The target is an ASCH domain-containing protein from a Euryarchaeota archaeon.

Target sequence: MPRKRKTVKYIMLKRELWPLVKKGIKKITIRRSVRFSEGEEVLIHAGGKIVGRARITNIYRKKMKSIGAEEAEKEGIPLPRLKKMLENTYGRNPEQELTVVEFELVEVFDPPLDPEKKYYGDKSPQEIAEEALKKGMVKDPFEREVLKKLAEGKSIREIAFELGGLEKRKIIRRIVRKYGECLSATS

Starting binder sequence: QEIDFDVSDPDEAFEKLEDYLKENGVSMEELEKKAGEDYIYLLVDEIMNGVFSEESLERAKEILQ

In silico complex, binder last:
């Protein structure tokens, strides 16, 4: 891979877990394995957006059966619920080792950064949708529905799921690019 | 056992994950239906951190059975 390198590492969160991290309630994530180092800064990705930056403060391993009240407190959920979630994710083998990653939030991006913005110039899909709808340039009912959802703040991935699957991302990106180009032509 | 997808961001990882799963007989759509969107996020997380492996694929197949 001589021309392309990973330069940034991520903690990928469910959308609903990001508020817990912001409040300082959720302070760990539990994975099968990681390549993080203590002191390393990583980006936090939630709900299709880059929402913050965290510093890794501790990394340790435990067997599934040994995950206990300390981890539940740092996850911000009851231990039985945590164990059920981990078993559903990684299987029920009590002897499998999991990695506990402790982190602290060091920066919140407000508004969140939209990783799709780099494909459409200086405007995000949400900004493009808002402007195109405001200017009344969206005539197609399907395109209008998609743009309304983008204007509401939904990610392209979320909308693709609602439309029947992730393959729909190409259609959504085409719509965003179309109206992004239309907006550039009128400025 | 670890599989390097050579990606620079999560959206690229999603696309390459789908292709890889398909090559190995796993529909990402069916996996999402059975395991939820959150499991797909976990697999992308593993890819972005360089720890996606044959065990990750095996677990995905197990979930679909």
């Amino acid at each position: 891979m001589p021309r392309k390198r990973k330069t940034v590492k991520y903690i990928m969160l469910k959308r609903e877990l990001w508020p817990l991290v912001k409040k300082g309630i959720k302070k760990i994530t539990i994975r099968r394995s990681v390549r993080f180092s203590e002191g390393e800064e990583v980006l936090i990705h939630a709900g299709g957006k880059i929402v913050g930056r965290a510093r890794i403060t501790n990394i340790y391993r435990k067997k599934m059966k040994s995950i206990g009240a300390e981890e539940a407190e740092k996850e911000g959920i009851p231990l039985p619920r945590l164990k059920k979630m981990l078993e559903n994710t990684y299987g029920r083998n009590p002897e499998q080792e999991l990695t506990v990653v402790e982190f602290e939030l060091v920066e919140v991006f407000d508004p969140p950064l939209d990783p799709e913005k780099k494909y459409y110039g200086d405007k995000s899909p949400q900004e493009i949708a808002e402007e195109a709808l405001k200017k009344g340039m969206v005539k197609d009912p399907f395109e209008r529905e998609v743009l309304k959802k983008l204007a509401e703040g939904k990610s392209i991935r979320e909308i693709a799921f609602e439309l029947g699957g992730l393959e729909k991302r190409k259609i959504i990106r085409r719509i965003v690019r179309k109206y992004g180009e239309c907006l550039s032509a009128t400025s | 056992q670890e599989i390097d997808f050579d990606v620079s961001d999560p959206d690229e990882a999603f696309e390459k994950l789908e292709d890889y799963l398909k090559e190995n007989g796993v529909s990402m759509e069916e996996l999402e239906k059975k395991a939820g969107e959150d499991y797909i996020y976990l697999l992308v997380d593993e890819i972005m951190n360089g720890v996606f492996s044959e065990e990750s694929l095996e677990r995905a197949k197990e979930i679909l059975q």

All structures and effects on binding reported here are computed, not measured.

The first mutant carries D9N+D38G and is compared with the reference, the best design so far, here the starting binder. Binder D9, in a loop, forms a salt bridge with target K118, and D38, in helix 3, forms another with target K14. With these mutations, the complex is predicted to form less readily. N9 only grazes target Y10 and Y119, and G38 scarcely reaches K14. Removing acids that face lysines probably costs attraction, although neither mutation is isolated.

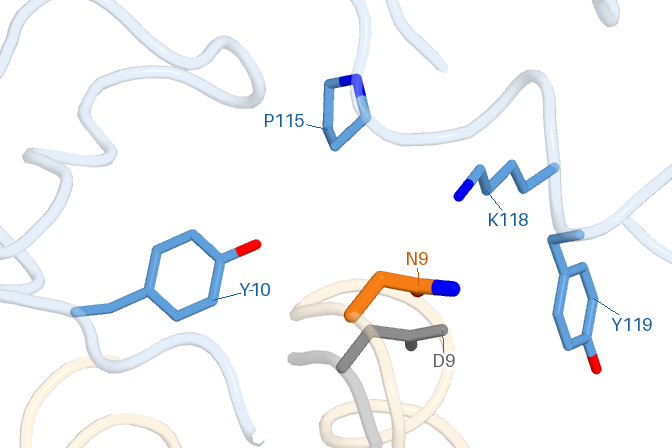
D9N near target Y10, P115, K118 and Y119, with the old side chain gray, the new one orange and target residues blue. Throughout, dashed lines are the polar contacts of just the one model drawn; a bond that most other predictions lack is treated as absent in the text.

S56D replaces a helix 4 serine that hydrogen-bonds to target R32. The predicted consequence for binding is impairment. D56 forms a salt bridge with R32, and binder N49 gains a backbone hydrogen bond to target R35. However, binder D45 loses its hydrogen bond to the target M12 backbone, and binder V51 leaves target S33 and V34. In this background, those losses may outweigh the new charge pair.

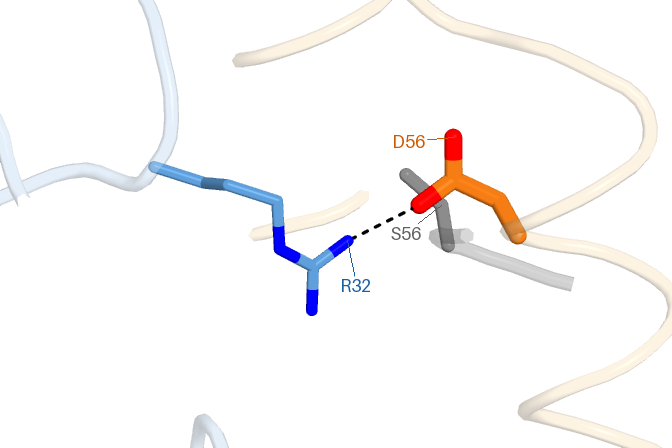
S56D beside target R32.

D11F+F14L alters helix 1, where binder D11 lies near the similarly charged target E116 and F14 rests against target R157 and L166. Modelled binding deteriorates. F11 contacts target E116 and Y119, but L14 has no persistent partner, and the binder shifts, breaking its D9 salt bridge to target K118. Leucine may be too small to replace the ring at position 14, though F11 could also drive the shift.

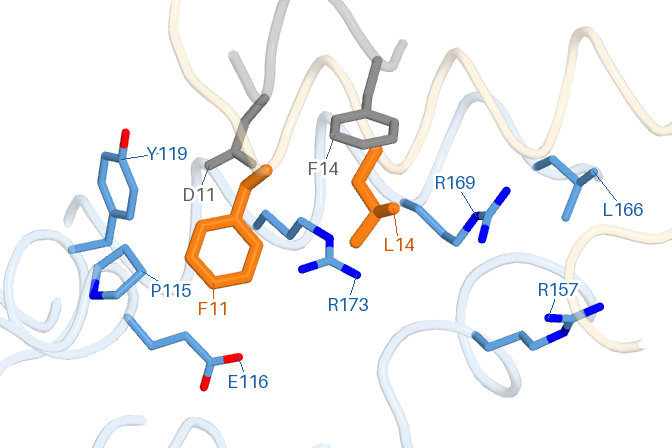
D11F+F14L with target P115, E116, Y119, R157, L166, R169 and R173.

D9N+E18K removes the binder's salt bridge to target K118 along with E18, a helix 1 acid that pairs with target R169 while lying near target E167. This complex is expected to form less readily. Neither new residue keeps a stable contact, and the binder also loses the E15 salt bridge to target R173 and the M28 contact with target L166. A lysine facing this arginine-rich surface is a plausible cause.

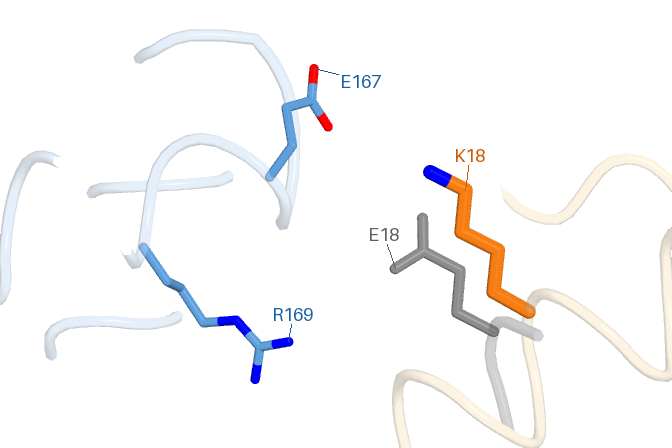
E18K near target E167 and R169.

The next mutant is E12M+F14M, both in helix 1. Binder E12 has no consistent partner, whereas F14 lies against target R157 and L166. What follows is a predicted weakening of binding. M12 of the binder merely brushes target Y119, and M14 brushes target R169, while binder D19 gains a salt bridge to target K170. Both mutants lacking F14 fare worse, suggesting that its ring matters, but each carries a second mutation.

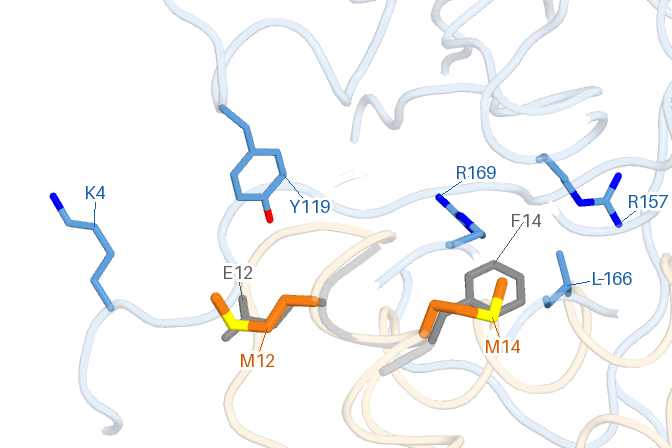
E12M+F14M with target K4, Y119, R157, L166 and R169.

E12W puts a large aromatic side chain in place of that same unengaged glutamate. In the model, binding declines. W12 lies against target Y119 and hydrogen-bonds to it, and binder R59 gains a hydrogen bond to the target E87 backbone. These added contacts do not explain the result. Losing a negative charge near a basic target may contribute.

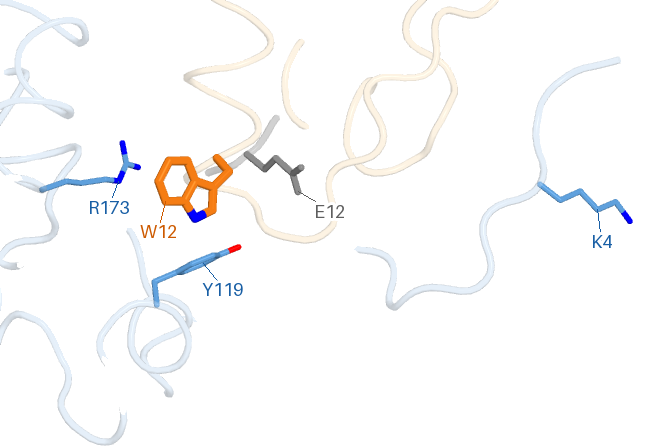
E12W with target K4, Y119 and R173.

E2R reverses the charge of a binder loop residue that forms a salt bridge with target R35. The complex is predicted to form about as readily as the reference, which is kept. R2 hydrogen-bonds to target S33 and lies along R35 despite their shared charge, and binder E55 gains a salt bridge with target R32. These gains may offset the lost pair.

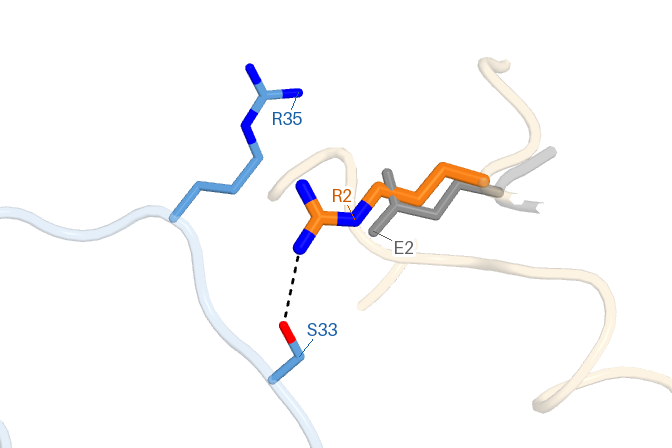
E2R beside target S33 and R35.

E32P changes a helix 2 glutamate that leans on target F161. The computed result is no net effect on binding, and the mutation is not retained. Proline makes only slight contact with F161. Binder E37 loses its salt bridge to target R157 and binder Y41 leaves target M12, while binder E55 meets target R32. The glutamate at binder position 32 appears dispensable.

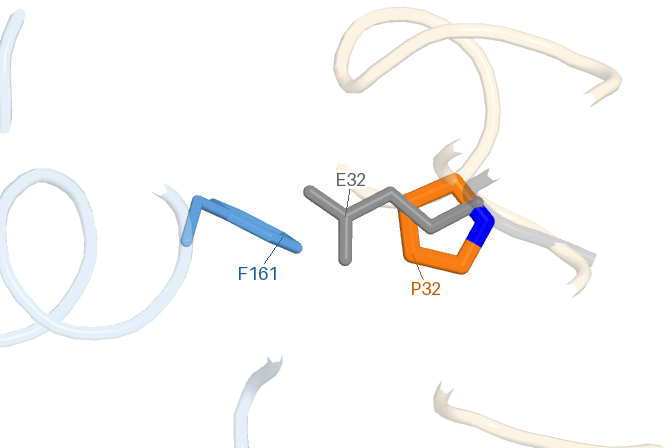
E32P beside target F161.

D9G+E32D affects the binder's salt bridge to target K118 and its contact with target F161. Predicted binding holds steady, and the reference stays. G9 has no lasting contact, and D32 just reaches target L166. Binder Y39 gains a hydrogen bond to target R32 as binder Y41 loses one to target R157. The D9 salt bridge thus seems nonessential, so its loss alone may not explain the D9N mutants.

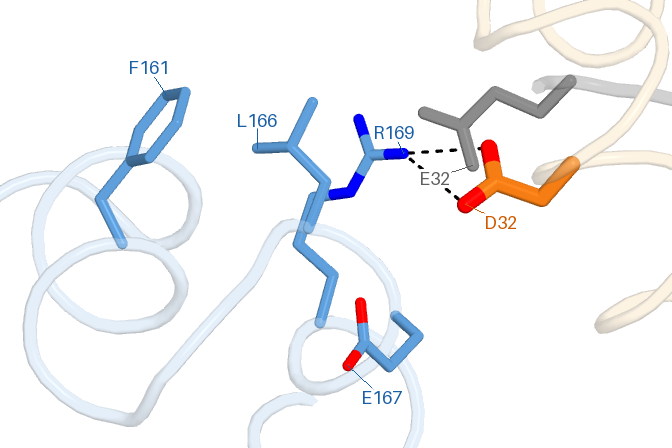
E32D with target F161, L166, E167 and R169.

D9A+M48Q again removes the acid facing target K118, together with a helix 3 methionine that rests on target Y10. The complex is expected to form less readily. A9 finds no regular partner, while Q48 still contacts Y10. Since another mutant tolerates the loss of D9, the likelier cause is a polar amide replacing methionine against the aromatic ring, although M48Q is not tested alone.

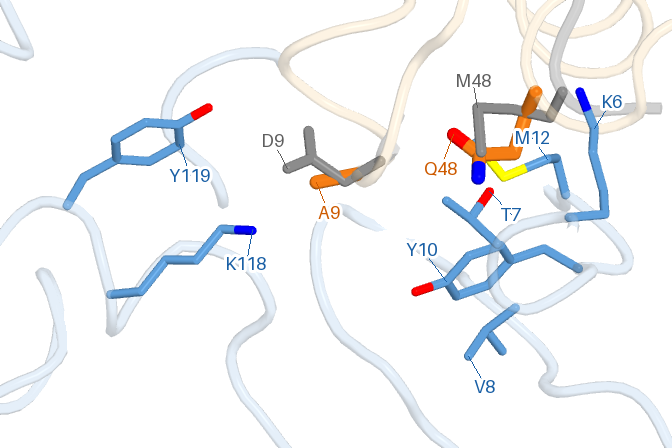
D9A+M48Q with target K6, T7, V8, Y10, M12, K118 and Y119.

E46Q neutralizes a helix 3 glutamate that forms a salt bridge with target R32. The predicted impairment of binding is large. The mutant cannot be placed reliably on the target, so its contacts are unknown. Because glutamine nearly matches glutamate in size, the negative charge is probably what matters in this background.

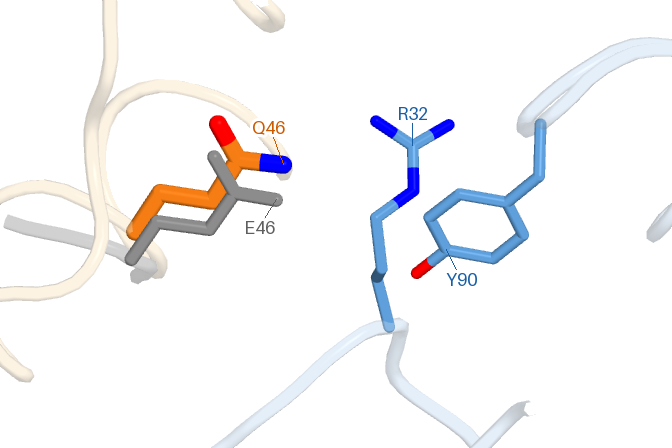
E46Q with target R32 and Y90.

N49W+R59Q replaces two binder residues that hydrogen-bond to the target backbone. N49, in helix 3, bonds to target Y10 and touches F36, while R59, in helix 4, bonds to target N88 and T89 and lies against Y90. Modelled binding deteriorates sharply, and no dependable arrangement of the complex emerges. Tryptophan may crowd the site, and glutamine may be too short to replace arginine, but their effects cannot be separated.

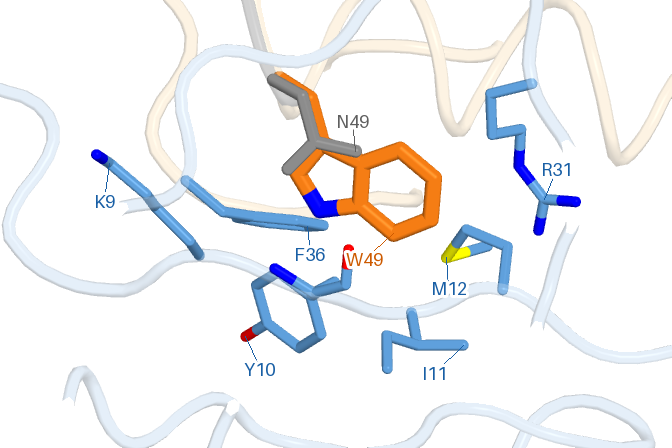
N49W, laid onto the reference pose, with target K9, Y10, I11, M12, R31 and F36.

D45E lengthens a helix 3 acid that hydrogen-bonds to the target M12 backbone, forms a salt bridge with target R31 and rests against both. The complex is predicted to form far more readily, and this mutant becomes the reference. E45 keeps all these interactions. Binder N49 gains contact with target K9, while binder P10 loses target H45. The contacts change too little to explain so large an effect, but the extra methylene may let the carboxylate reach its partners with less strain.

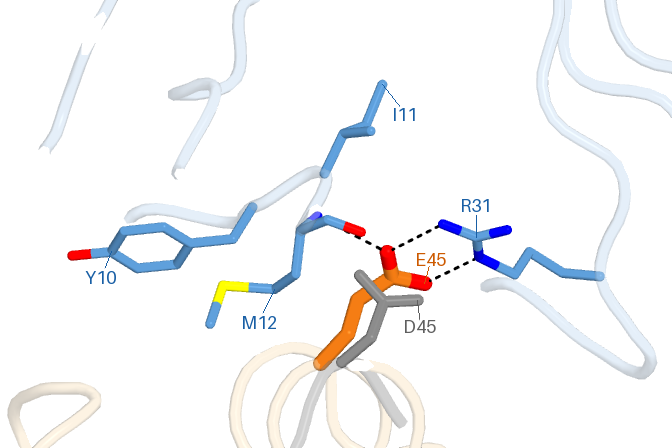
D45E with target Y10, I11, M12 and R31.

Y39F+L42I is made on the D45E reference, also in helix 3. Binder Y39 contacts target T89, and L42 contacts target R31 and Y90. The computed effect on binding is enhancement, and both mutations are carried forward. F39 stays against T89, and I42 keeps R31 but leaves Y90. Binder P10, D11 and Y41 gain contact with target H45, P115 and L13, respectively, while D11 loses a salt bridge to target R173. Dropping the hydroxyl and moving the side-chain branch may seat the helix better, though neither mutation can be credited alone.

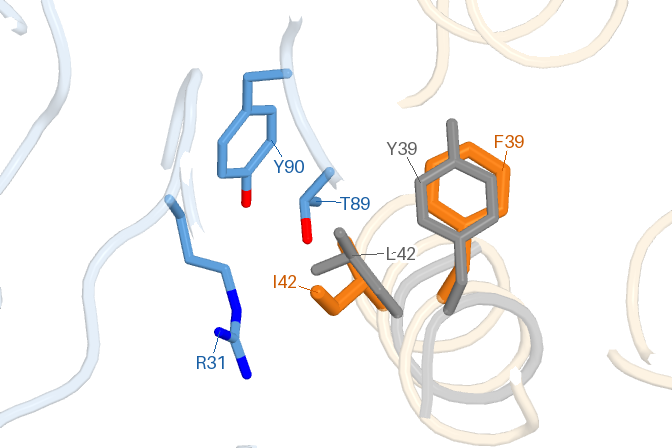
Y39F+L42I with target R31, T89 and Y90.

D11S+S56D is added next. Binder D11 touches target P115 and sits near the negative charge of target E116, while S56 hydrogen-bonds to target R32. Predicted binding improves, and the mutant becomes the reference. S11 keeps P115 and hydrogen-bonds to E116. D56 forms a salt bridge with R32 as binder E55 loses its own, and binder E12 now pairs with target K118. Relief of repulsion at position 11 is a plausible explanation, given that S56D alone is unfavorable in the starting binder. The background has changed, however, so D56 may also contribute.

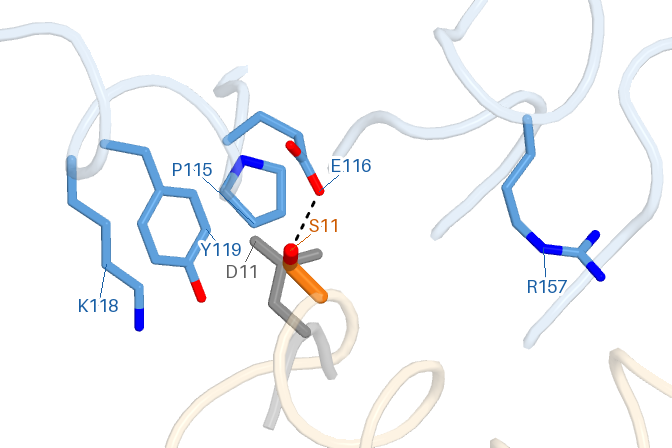
D11S with target P115, E116, Y119, K118 and R157.

The best design overall combines D11S+Y39F+L42I+D45E+S56D. It is predicted to bind far better than the starting binder, with a confidently modelled interface.

Final binder sequence: QEIDFDVSDPSEAFEKLEDYLKENGVSMEELEKKAGEDFIYILVEEIMNGVFSEEDLERAKEILQ

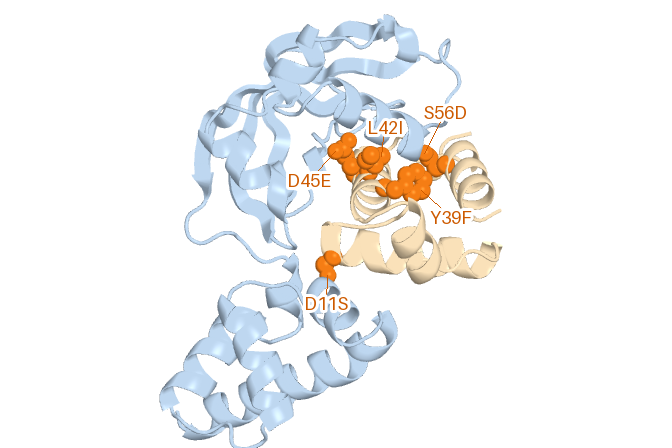
The final complex, with the target pale blue, the binder pale orange and side chains that differ from the start shown as orange spheres.

The predictions favor a binder that lays helix 3 along target residues 10 to 14 and R31. The clearest preference is for glutamate over aspartate at binder position 45, reaching target R31 and the M12 backbone. Around it, the favored design places hydrophobic or aromatic side chains at binder positions 39, 41, 42, 44 and 48, with F14 from helix 1 against target M12 and R157. It also keeps binder N49 and R59 for their hydrogen bonds to the target backbone.

Acids suit the target's many basic residues: binder D38 pairs with K14, E15 with R173, E18 with R169 and D56 with R32. Binder E46 is worth keeping, although its salt bridge to target R32 is not evident in the final model. Position 11 faces the acidic target E116, and there the favored design has a small, neutral hydrogen-bond donor. Binder positions 2, 9 and 32 appear more tolerant.

The predictions argue against neutralizing binder E46 or placing tryptophan at position 12. With less certainty, because the mutations come in pairs, they also disfavor glycine at 38, lysine at 18, glutamine at 48, loss of the ring at 14 and joint replacement of N49 and R59.